Mutating an antibody against an acyl carrier protein

The target is an acyl carrier protein from Paracoccaceae: MPEVEHTLRNLTAKILSVESDRISREASFAEGLGIDSLDSVELQMAYEEAFEIEITDSDAGRLVTFGQAVDHVRSLLAAQGPSSPEGEERTAA

The starting antibody Fv, numbered sequentially along each chain: VH: EVQLVESGAEVKKPGSSVKVSCMASGGSSSKSLFSWVRQAPGQGLEWMGGIIRSKDLTNYAQKFQGRVTITADASTSTVYMELSSLRSEDTAVYYCARYRLRYTEESVVPSEAVWGQGTTVTVSS VL: QSALTQPASLSGSPGQSITISCSGSSSNIGGFYGVSWYQQHPGKAPKLIIYDDSKRPSGVSDRLSGSKSGTTASLTISGLQAEDEADYYCSSHESFLNFVFGGGTKLTVL

The predicted pose of the binder on its target:
């Protein structure tokens, strides 16, 4: 399974046409990377498709930095489980 | 099997508006992207704008900004294009096209685009 | 004025090969998204013949091939036949929700 931060950095770099080493965890999407509303929607879609997750528009609006986006995706994946999204540990706990 | 079915031909007067519909028979994903493309007689293909339904987000070609509006109705799997302030130069066949983008860690792979049959709009005085 | 430049017309004889060029920039053909090619016969809707630079949809002849180098895409049609006489358009994304088309190439088979 590809590492979440690495994959998101690659997608972000390609969508924004910037070098991946410019995308630190502290990089802000708006101020540091200069994204507009089209970029933000494309990034959200790309993250969702790459990991088969859903990022609500409300949550997307709170993700100011790349690191926050990485942490959010990790949180969604942890809540989902490896391949049995709902039938296991979460419902039993 | 998905087909795009566009509304019928229209004859319009200058200064009026036209609204063309595009229905995805058999439904379509809310993440599908739709584009509107027109072709005037003897001319090439011209992208007008597009929409992604899941985000209710549109983008328009600069030439049509302010005159074109693209909307979607998720309950009917239908996308609409409305062009206002019609002129004789807007006489064309109007196509809708649907596609999806698959993002991988290395690339974007578009699906094969599906095209509607085209809607002829004639603007005459 | 098209963002992608194609020759306005080309001609060839049956059995020959021809190549249609499509020149763009780093913001479109040279970018993240694959190039598509469309064939259009008179009175018909455009038909997708190449996508993602070089892939053919099911049912498209292997006489048609696509390639890309830098900011230029190419469509090659080998073994020209009368049915290849059509208009050809290249297209590319400039973003996920922004298409650009070439001006089109009228191919005549003589």
């Amino acid at each position: 399974m590809p590492e979440v931060e690495h994959t998101l950095r690659n997608l972000t770099a390609k969508i924004l046409s910037v070098e991946s080493d410019r995308i630190s965890r502290e990089a802000s999407f708006a101020e540091g990377l200069g994204i507009d509303s089209l970029d933000s929607v494309e990034l959200q879609m790309a993250y969702e498709e790459a990991f088969e997750i859903e990022i609500t528009d409300s949550d997307a609006g709170r993700l100011v930095t790349f690191g926050q986006a990485v942490d959010h995706v990790r949180s969604l994946l942890a809540a989902q489980g490896p391949s049995s999204p709902e039938g296991e540990e979460r419902t039993a706990a | 099997e998905v087909q795009l079915v566009e509304s019928g031909a229209e004859v319009k007067k200058p200064g009026s508006s036209v609204k063309v519909s595009c229905m995805a028979s058999g439904g379509s994903s809310s993440k599908s992207l739709f584009s509107w493309v027109r072709q005037a007689p003897g001319q090439g293909l011209e992208w007008m704008g597009g929409i992604i339904r899941s985000k209710d987000l549109t983008n328009y070609a600069q030439k049509f900004q302010g005159r074109v509006t693209i909307t979607a109705d998720a309950s009917t799997s239908t996308v609409y294009m409305e062009l206002s302030s019609l002129r004789s130069e807007d006489t064309a066949v109007y196509y809708c096209a649907r596609y999806r983008l698959r993002y991988t860690e290395e690339s974007v792979v578009p699906s094969e685009a599906v095209w509607g049959q085209g809607t002829t709009v004639t603007v005459s005085s | 004025q098209s963002a992608l430049t194609q020759p306005a017309s080309l001609s060839g004889s049956p059995g020959q090969s021809i190549t249609i060029s499509c020149s763009g920039s780093s913001s479109n053909i040279g970018g993240f998204y694959g190039v598509s090619w469309y064939q259009q016969h008179p009175g018909k809707a455009p038909k997708l013949i190449i996508y993602d630079d070089s892939k053919r949809p099911s049912g498209v002849s292997d006489r048609l091939s696509g390639s890309k180098s830098g900011t230029t895409a190419s469509l090659t049609i080998s073994g020209l036949q009368a049915e290849d006489e059509a208009d050809y358009y290249c297209s590319s994304h400039e973003s996920f929700l922004n298409f650009v088309f070439g001006g089109g190439t009228k191919l005549t088979v003589l």

Every structure and binding outcome here comes from computed predictions, not measurements.

1. Problem: The first variant combines heavy-chain E105->P and E106->D with light-chain E94->L and F96->M. E105 rests on target P2 and T7, E106 makes a backbone hydrogen bond to K14, E94 has no steady contact, and F96 covers L38, V41, E42 and M45. Do these mutations compromise predicted binding? Solution: No, they improve it, and this variant becomes the parent sequence. P105 meets target A50, D106 keeps the hydrogen bond, L94 stays clear, and M96 lies against L38, E42 and M45. Flexible methionine may suit this largely nonpolar helical surface, though no mutation is isolated.

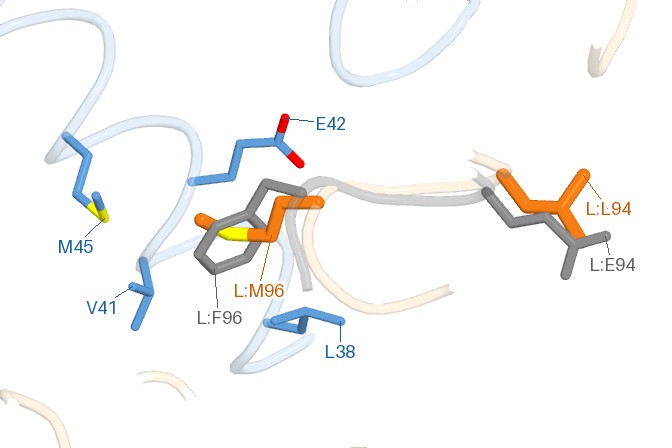
Light-chain F96->M and E94->L with target L38, V41, E42 and M45, showing old side chains in gray, new ones in orange and target residues in blue. In every panel, a dashed line is a polar contact in that particular model; some don't hold up in repeat predictions, and the text doesn't count them.

2. Problem: Heavy-chain N59 and light-chain L97 touch target L38, heavy-chain P105 touches A50, and light-chain M96 spans L38, E42 and M45. Can N59->L, L97->K, P105->V and M96->L together be regarded as beneficial? Solution: No, they are predicted to be highly detrimental. The antibody shifts, V105 meets target T7, and L59 stays on L38. K97 forms salt bridges with D36 and D39, while L96 gains a backbone hydrogen bond to E42 but loses M45. The added polar contacts may not repay the altered nonpolar fit.

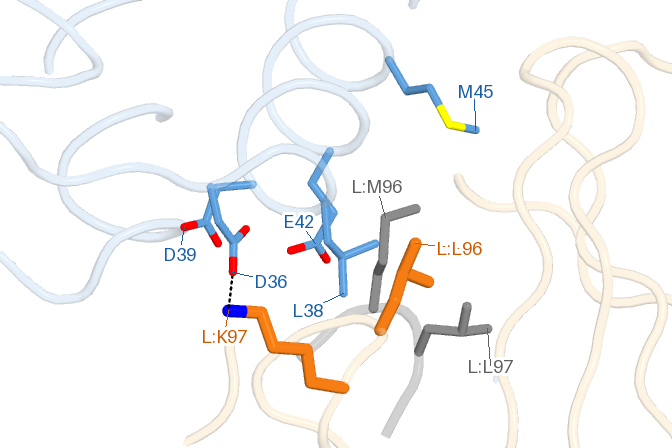
Light-chain M96->L and L97->K with target D36, L38, D39, E42 and M45.

3. Problem: Heavy-chain R100 has no steady contact in the parent sequence, while light-chain M96 sits on target L38, E42 and M45. If the R100->Q, M96->D variant were made, would it lose grip? Solution: Yes, its predicted grip would loosen greatly, and no reliable complex emerges. Aspartate would put a negative charge beside target E42 and against nonpolar side chains, a plausible cause, although losing arginine may contribute.

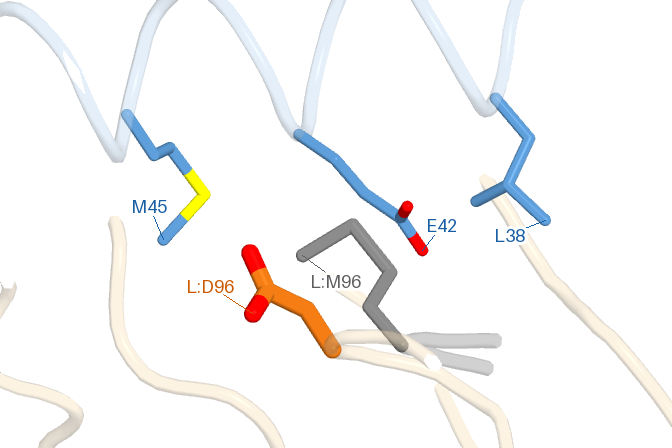
Light-chain M96->D with target L38, E42 and M45.

4. Problem: Heavy-chain S32 makes no lasting contact, heavy-chain I52 grazes target L38 and V41, and light-chain F32 leans on K14 and I15. Does binding survive S32->Y, I52->L and F32->A intact? Solution: Yes, predicted binding is about the same, and the parent sequence stays. Y32 remains clear, L52 reaches target M45, and A32 keeps only K14. Heavy-chain K31 loses target M45 and E49. Gains and losses may cancel, and the phenylalanine ring appears dispensable in this combination.

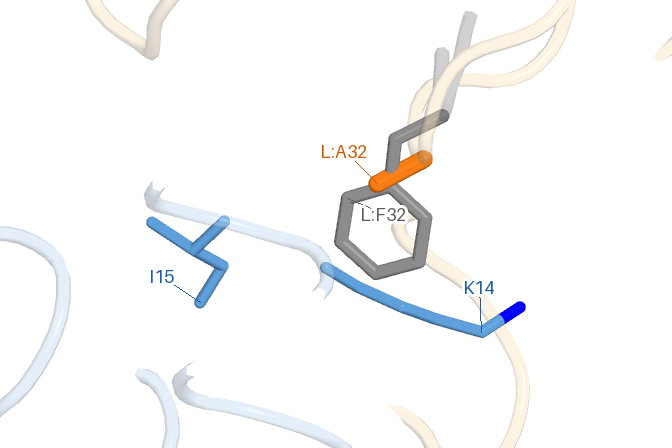
Light-chain F32->A with target K14 and I15.

5. Problem: Light-chain F32 lies against target K14 and I15, and light-chain S95 brushes L38. Do F32->L and S95->P compromise binding relative to the parent sequence? Solution: Yes, severely in the prediction, which cannot place the antibody with confidence. Since alanine is tolerated at light-chain 32, losing the ring seems an insufficient explanation. Proline may distort CDR-L3, or leucine may fit poorly.

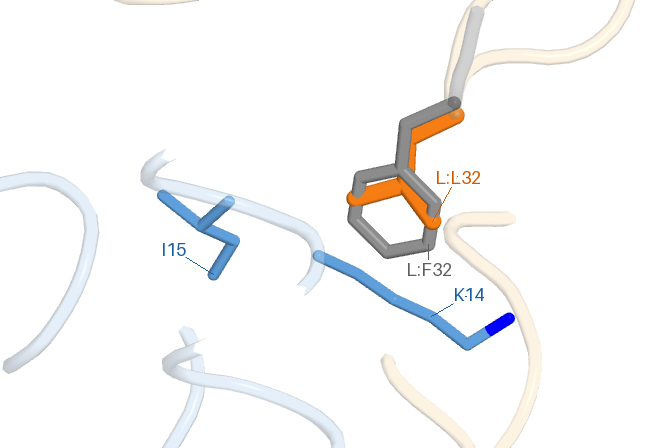
Light-chain F32->L with target K14 and I15.

6. Problem: This variant carries heavy-chain K55->V and R102->Y with light-chain S95->L and M96->V. K55 rests on target V41 and pairs with D57, R102 skims E49, S95 skims L38, and M96 covers L38, E42 and M45. Can these mutations be regarded as beneficial? Solution: No, they are predicted to be very harmful, leaving no dependable binding arrangement. Removing positive charges opposite an acidic surface probably hurts, and valine lacks methionine's reach.

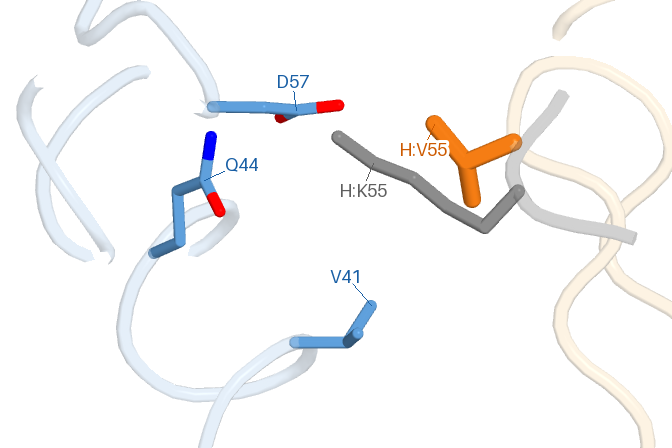
Heavy-chain K55->V with target V41, Q44 and D57, the variant overlaid on the parent sequence's pose.

7. Problem: Heavy-chain N59 contacts target L38, heavy-chain T104 lightly touches L11 and A50, and light-chain Y33 hydrogen-bonds to E42. Would a variant with N59->E, T104->I and Y33->H lose grip? Solution: Yes, its modelled grip would loosen sharply, with no trustworthy placement on the target. Histidine may be too short to reach target E42, and glutamate adds negative charge facing an already acidic protein.

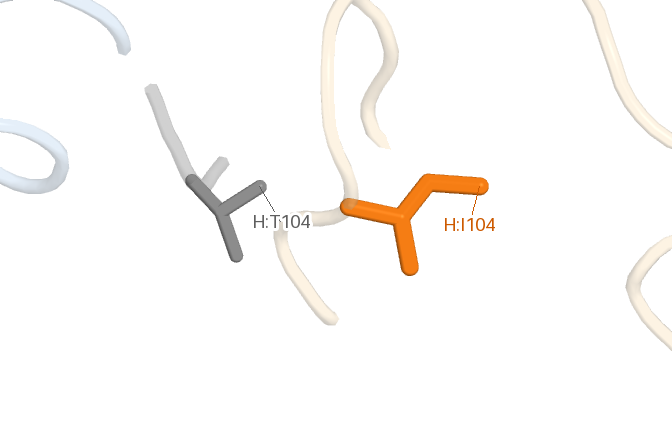
Heavy-chain T104->I overlaid on the parent sequence's pose, with no target residue near enough to draw.

8. Problem: Heavy-chain D106 makes a backbone hydrogen bond to target K14, light-chain F32 touches K14 and I15, and light-chain Y33 bonds to E42. Does binding survive D106->Y, F32->L and Y33->W intact? Solution: No, it is predicted to weaken drastically, and the complex is again uncertain. Tryptophan is bulkier than tyrosine and lacks its hydroxyl, which could disrupt the bond to target E42. Either companion mutation could also be responsible.

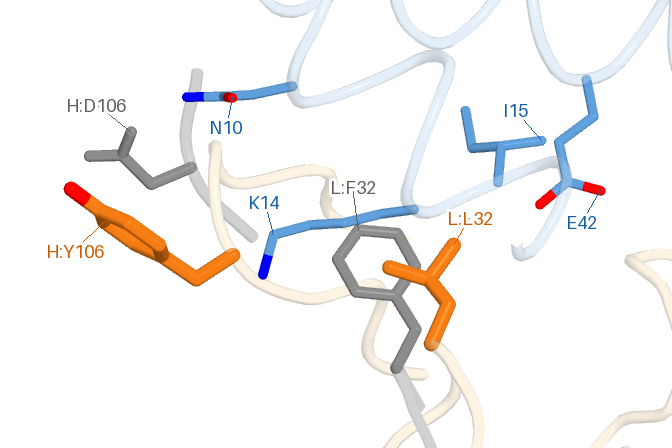
Light-chain F32->L and heavy-chain D106->Y with target N10, K14, I15 and E42.

9. Problem: Heavy-chain I52 only grazes target L38 and V41, and heavy-chain P110 has no steady contact. Do I52->L and P110->V compromise binding? Solution: No, they are a predicted improvement and give the new parent sequence. L52 lightly touches target V41 and M45, V110 stays clear, and heavy-chain D106 loses its bond to K14. These contacts do not explain the gain. Replacing proline may let CDR-H3 settle differently.

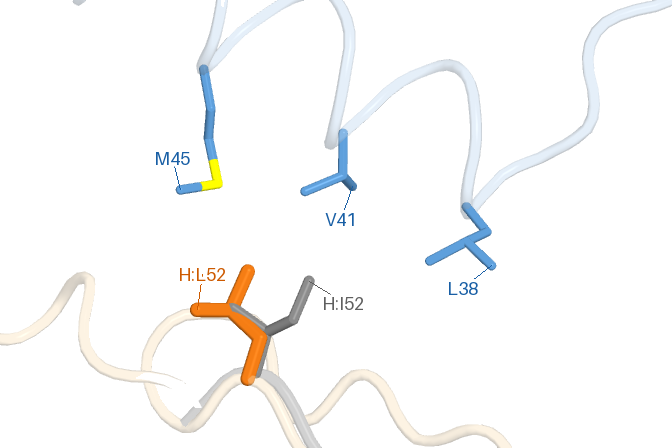
Heavy-chain I52->L with target L38, V41 and M45.

10. Problem: Heavy-chain Y103 hydrogen-bonds to target E42 and lies across E42, M45, A46 and E49, while light-chain P57 makes no lasting contact. Can Y103->E with P57->L be regarded as beneficial? Solution: No, the pair is strongly detrimental in the model, which finds no convincing complex. Y103->E is the likelier cause, since it replaces a broad ring with a negative charge between target glutamates.

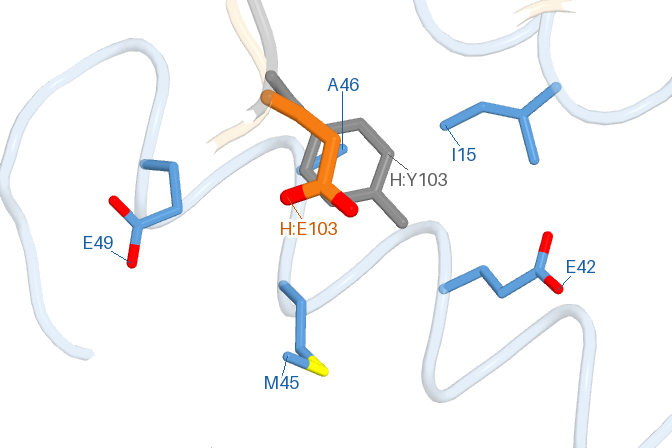
Heavy-chain Y103->E with target I15, E42, M45, A46 and E49.

11. Problem: Heavy-chain D106 now just brushes target N10 and K14, light-chain S95 brushes L38 and E42, and light-chain L97 rests on L38. Would the D106->Y, S95->I, L97->S variant lose grip? Solution: Yes, its predicted grip would be far looser. Y106 skims target K14, I95 meets L38, S97 loses steady contact, and light-chain F32 gains L11. Isoleucine at light-chain 95 may be a poor substitute for the leucine at 97 as cover for target L38.

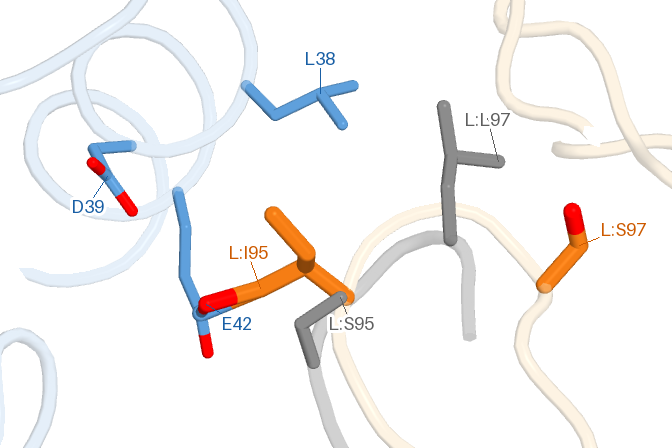
Light-chain S95->I and L97->S with target L38, D39 and E42, the old binder overlaid on the new pose.

12. Problem: In the current parent sequence, heavy-chain R100 forms a salt bridge with target E49, heavy-chain P105 touches T7, and light-chain F32 contacts K14 and I15. Does binding survive R100->H, P105->G and F32->P intact? Solution: Yes, and predicted binding improves, so this becomes the parent sequence. H100 and G105 make no steady contact, while P32 keeps target K14 and I15. The antibody shifts: heavy-chain L101 gains target M45, heavy-chain Y103 trades E42 for A50, and heavy-chain K31 switches from E49 to E48. Glycine's flexibility may allow a better overall seating, though the mutations cannot be separated.

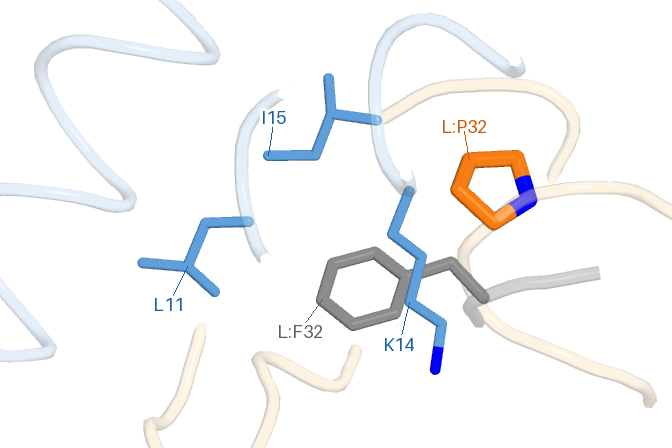
Light-chain F32->P with target L11, K14 and I15.

13. Problem: Heavy-chain L52 and L101 both touch target M45, heavy-chain S107 hydrogen-bonds to K14, and light-chain S95 grazes L38 and E42. Do L52->Q, L101->M, S107->G and S95->G compromise binding? Solution: No, the variant roughly matches the parent sequence in the prediction and is not carried forward. Q52 and M101 keep target M45, and M101 adds A46. G107 loses the hydrogen bond and skims L11, while G95 skims E42. Continued cover of target M45 may explain the tolerance.

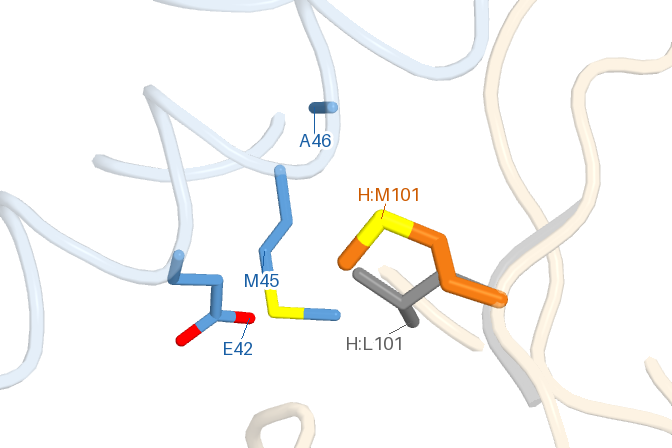
Heavy-chain L101->M with target E42, M45 and A46.

14. Problem: This variant has heavy-chain S30->T, L52->I, Y103->W and S107->N. S30 has no steady contact, L52 touches target M45, Y103 lies on E49 and A50, and S107 bonds to K14. Can these mutations be regarded as beneficial? Solution: No, they are predicted to be detrimental. T30 stays clear, I52 keeps target M45, and N107 touches K14 without the bond. W103 adds target T7, L11 and a backbone hydrogen bond to E49. However, heavy-chain R102 loses its salt bridge with target E49, heavy-chain N59 loses L38, and light-chain M96 loses V41. The larger ring may gain contacts at its neighbours' expense.

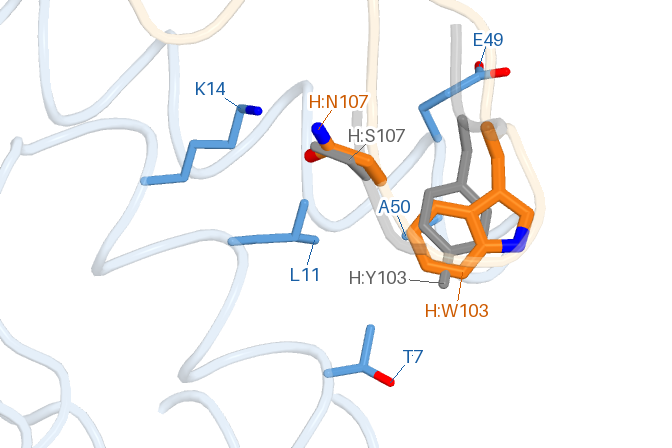
Heavy-chain Y103->W and S107->N with target T7, L11, K14, E49 and A50.

15. Problem: Neither heavy-chain G105 nor S111 steadily touches the target. Would the G105->P, S111->A variant lose grip? Solution: Yes, its predicted grip would loosen. P105 grazes target K14, and A111 stays clear. Heavy-chain Y103 leaves target A50 for I15 and E42, heavy-chain L101 loses M45, and heavy-chain R102 loses E49. This partly reverses the rearrangement in variant 12, suggesting that glycine supports that loop shape. Proline features in the gain of variant 1, so its effect probably depends on context.

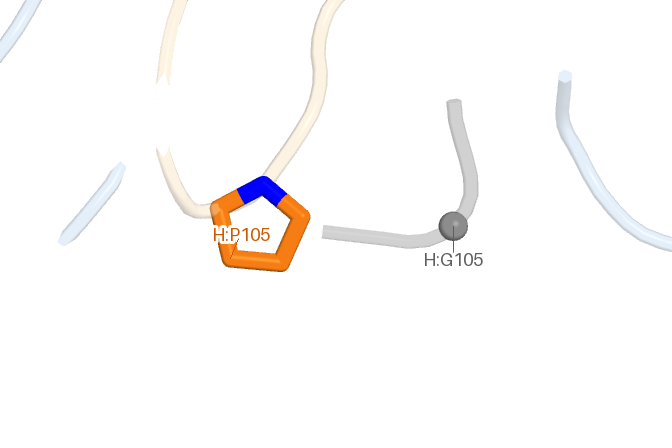
Heavy-chain G105->P, the old binder overlaid on the new pose, with no target residue near enough to draw.

The best design is variant 12, which has a confidently modelled interface and far better predicted binding than the start. It carries heavy-chain I52->L, R100->H, E105->G, E106->D and P110->V, with light-chain F32->P, E94->L and F96->M.

Its sequence is: VH: EVQLVESGAEVKKPGSSVKVSCMASGGSSSKSLFSWVRQAPGQGLEWMGGILRSKDLTNYAQKFQGRVTITADASTSTVYMELSSLRSEDTAVYYCARYHLRYTGDSVVVSEAVWGQGTTVTVSS VL: QSALTQPASLSGSPGQSITISCSGSSSNIGGPYGVSWYQQHPGKAPKLIIYDDSKRPSGVSDRLSGSKSGTTASLTISGLQAEDEADYYCSSHLSMLNFVFGGGTKLTVL

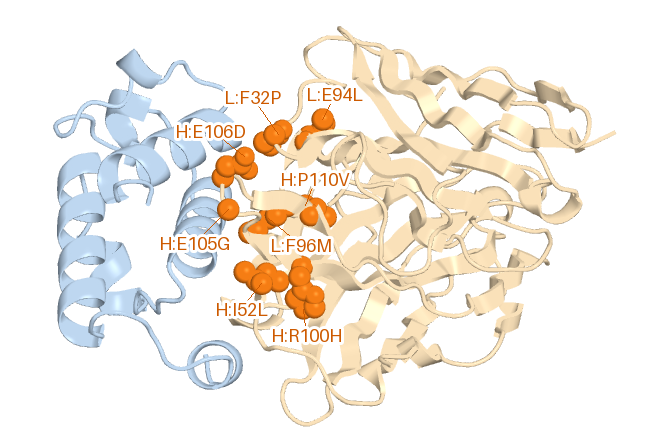
The whole final complex, with the target pale blue, the binder pale orange and side chains that differ from the start as orange spheres.

The predictions favor largely nonpolar cover for target L38, V41 and M45, supplied by light-chain M96 and L97 and heavy-chain L52, L57 and L101, with heavy-chain N59 also on L38. They favor positive side chains along the acidic edge, where heavy-chain K31, R102 and K55 pair with target E48, E49 and D57, respectively. Tyrosine suits light-chain 33, bonding to target E42, and heavy-chain 103, resting on E49 and A50. Compact light-chain P32 suffices against target K14 and I15, heavy-chain V108 covers L11 and A46, and glycine at heavy-chain 105 appears to help the loop fit.

Because mutations arrive in groups, the warnings are inferences. The predictions disfavor acidic residues at light-chain 96 or heavy-chain 59 and 103, larger side chains at light-chain 95, polar ones at light-chain 97, and replacing either of those tyrosines. Extra local contacts are no guarantee of better predicted binding when the rest of the interface moves.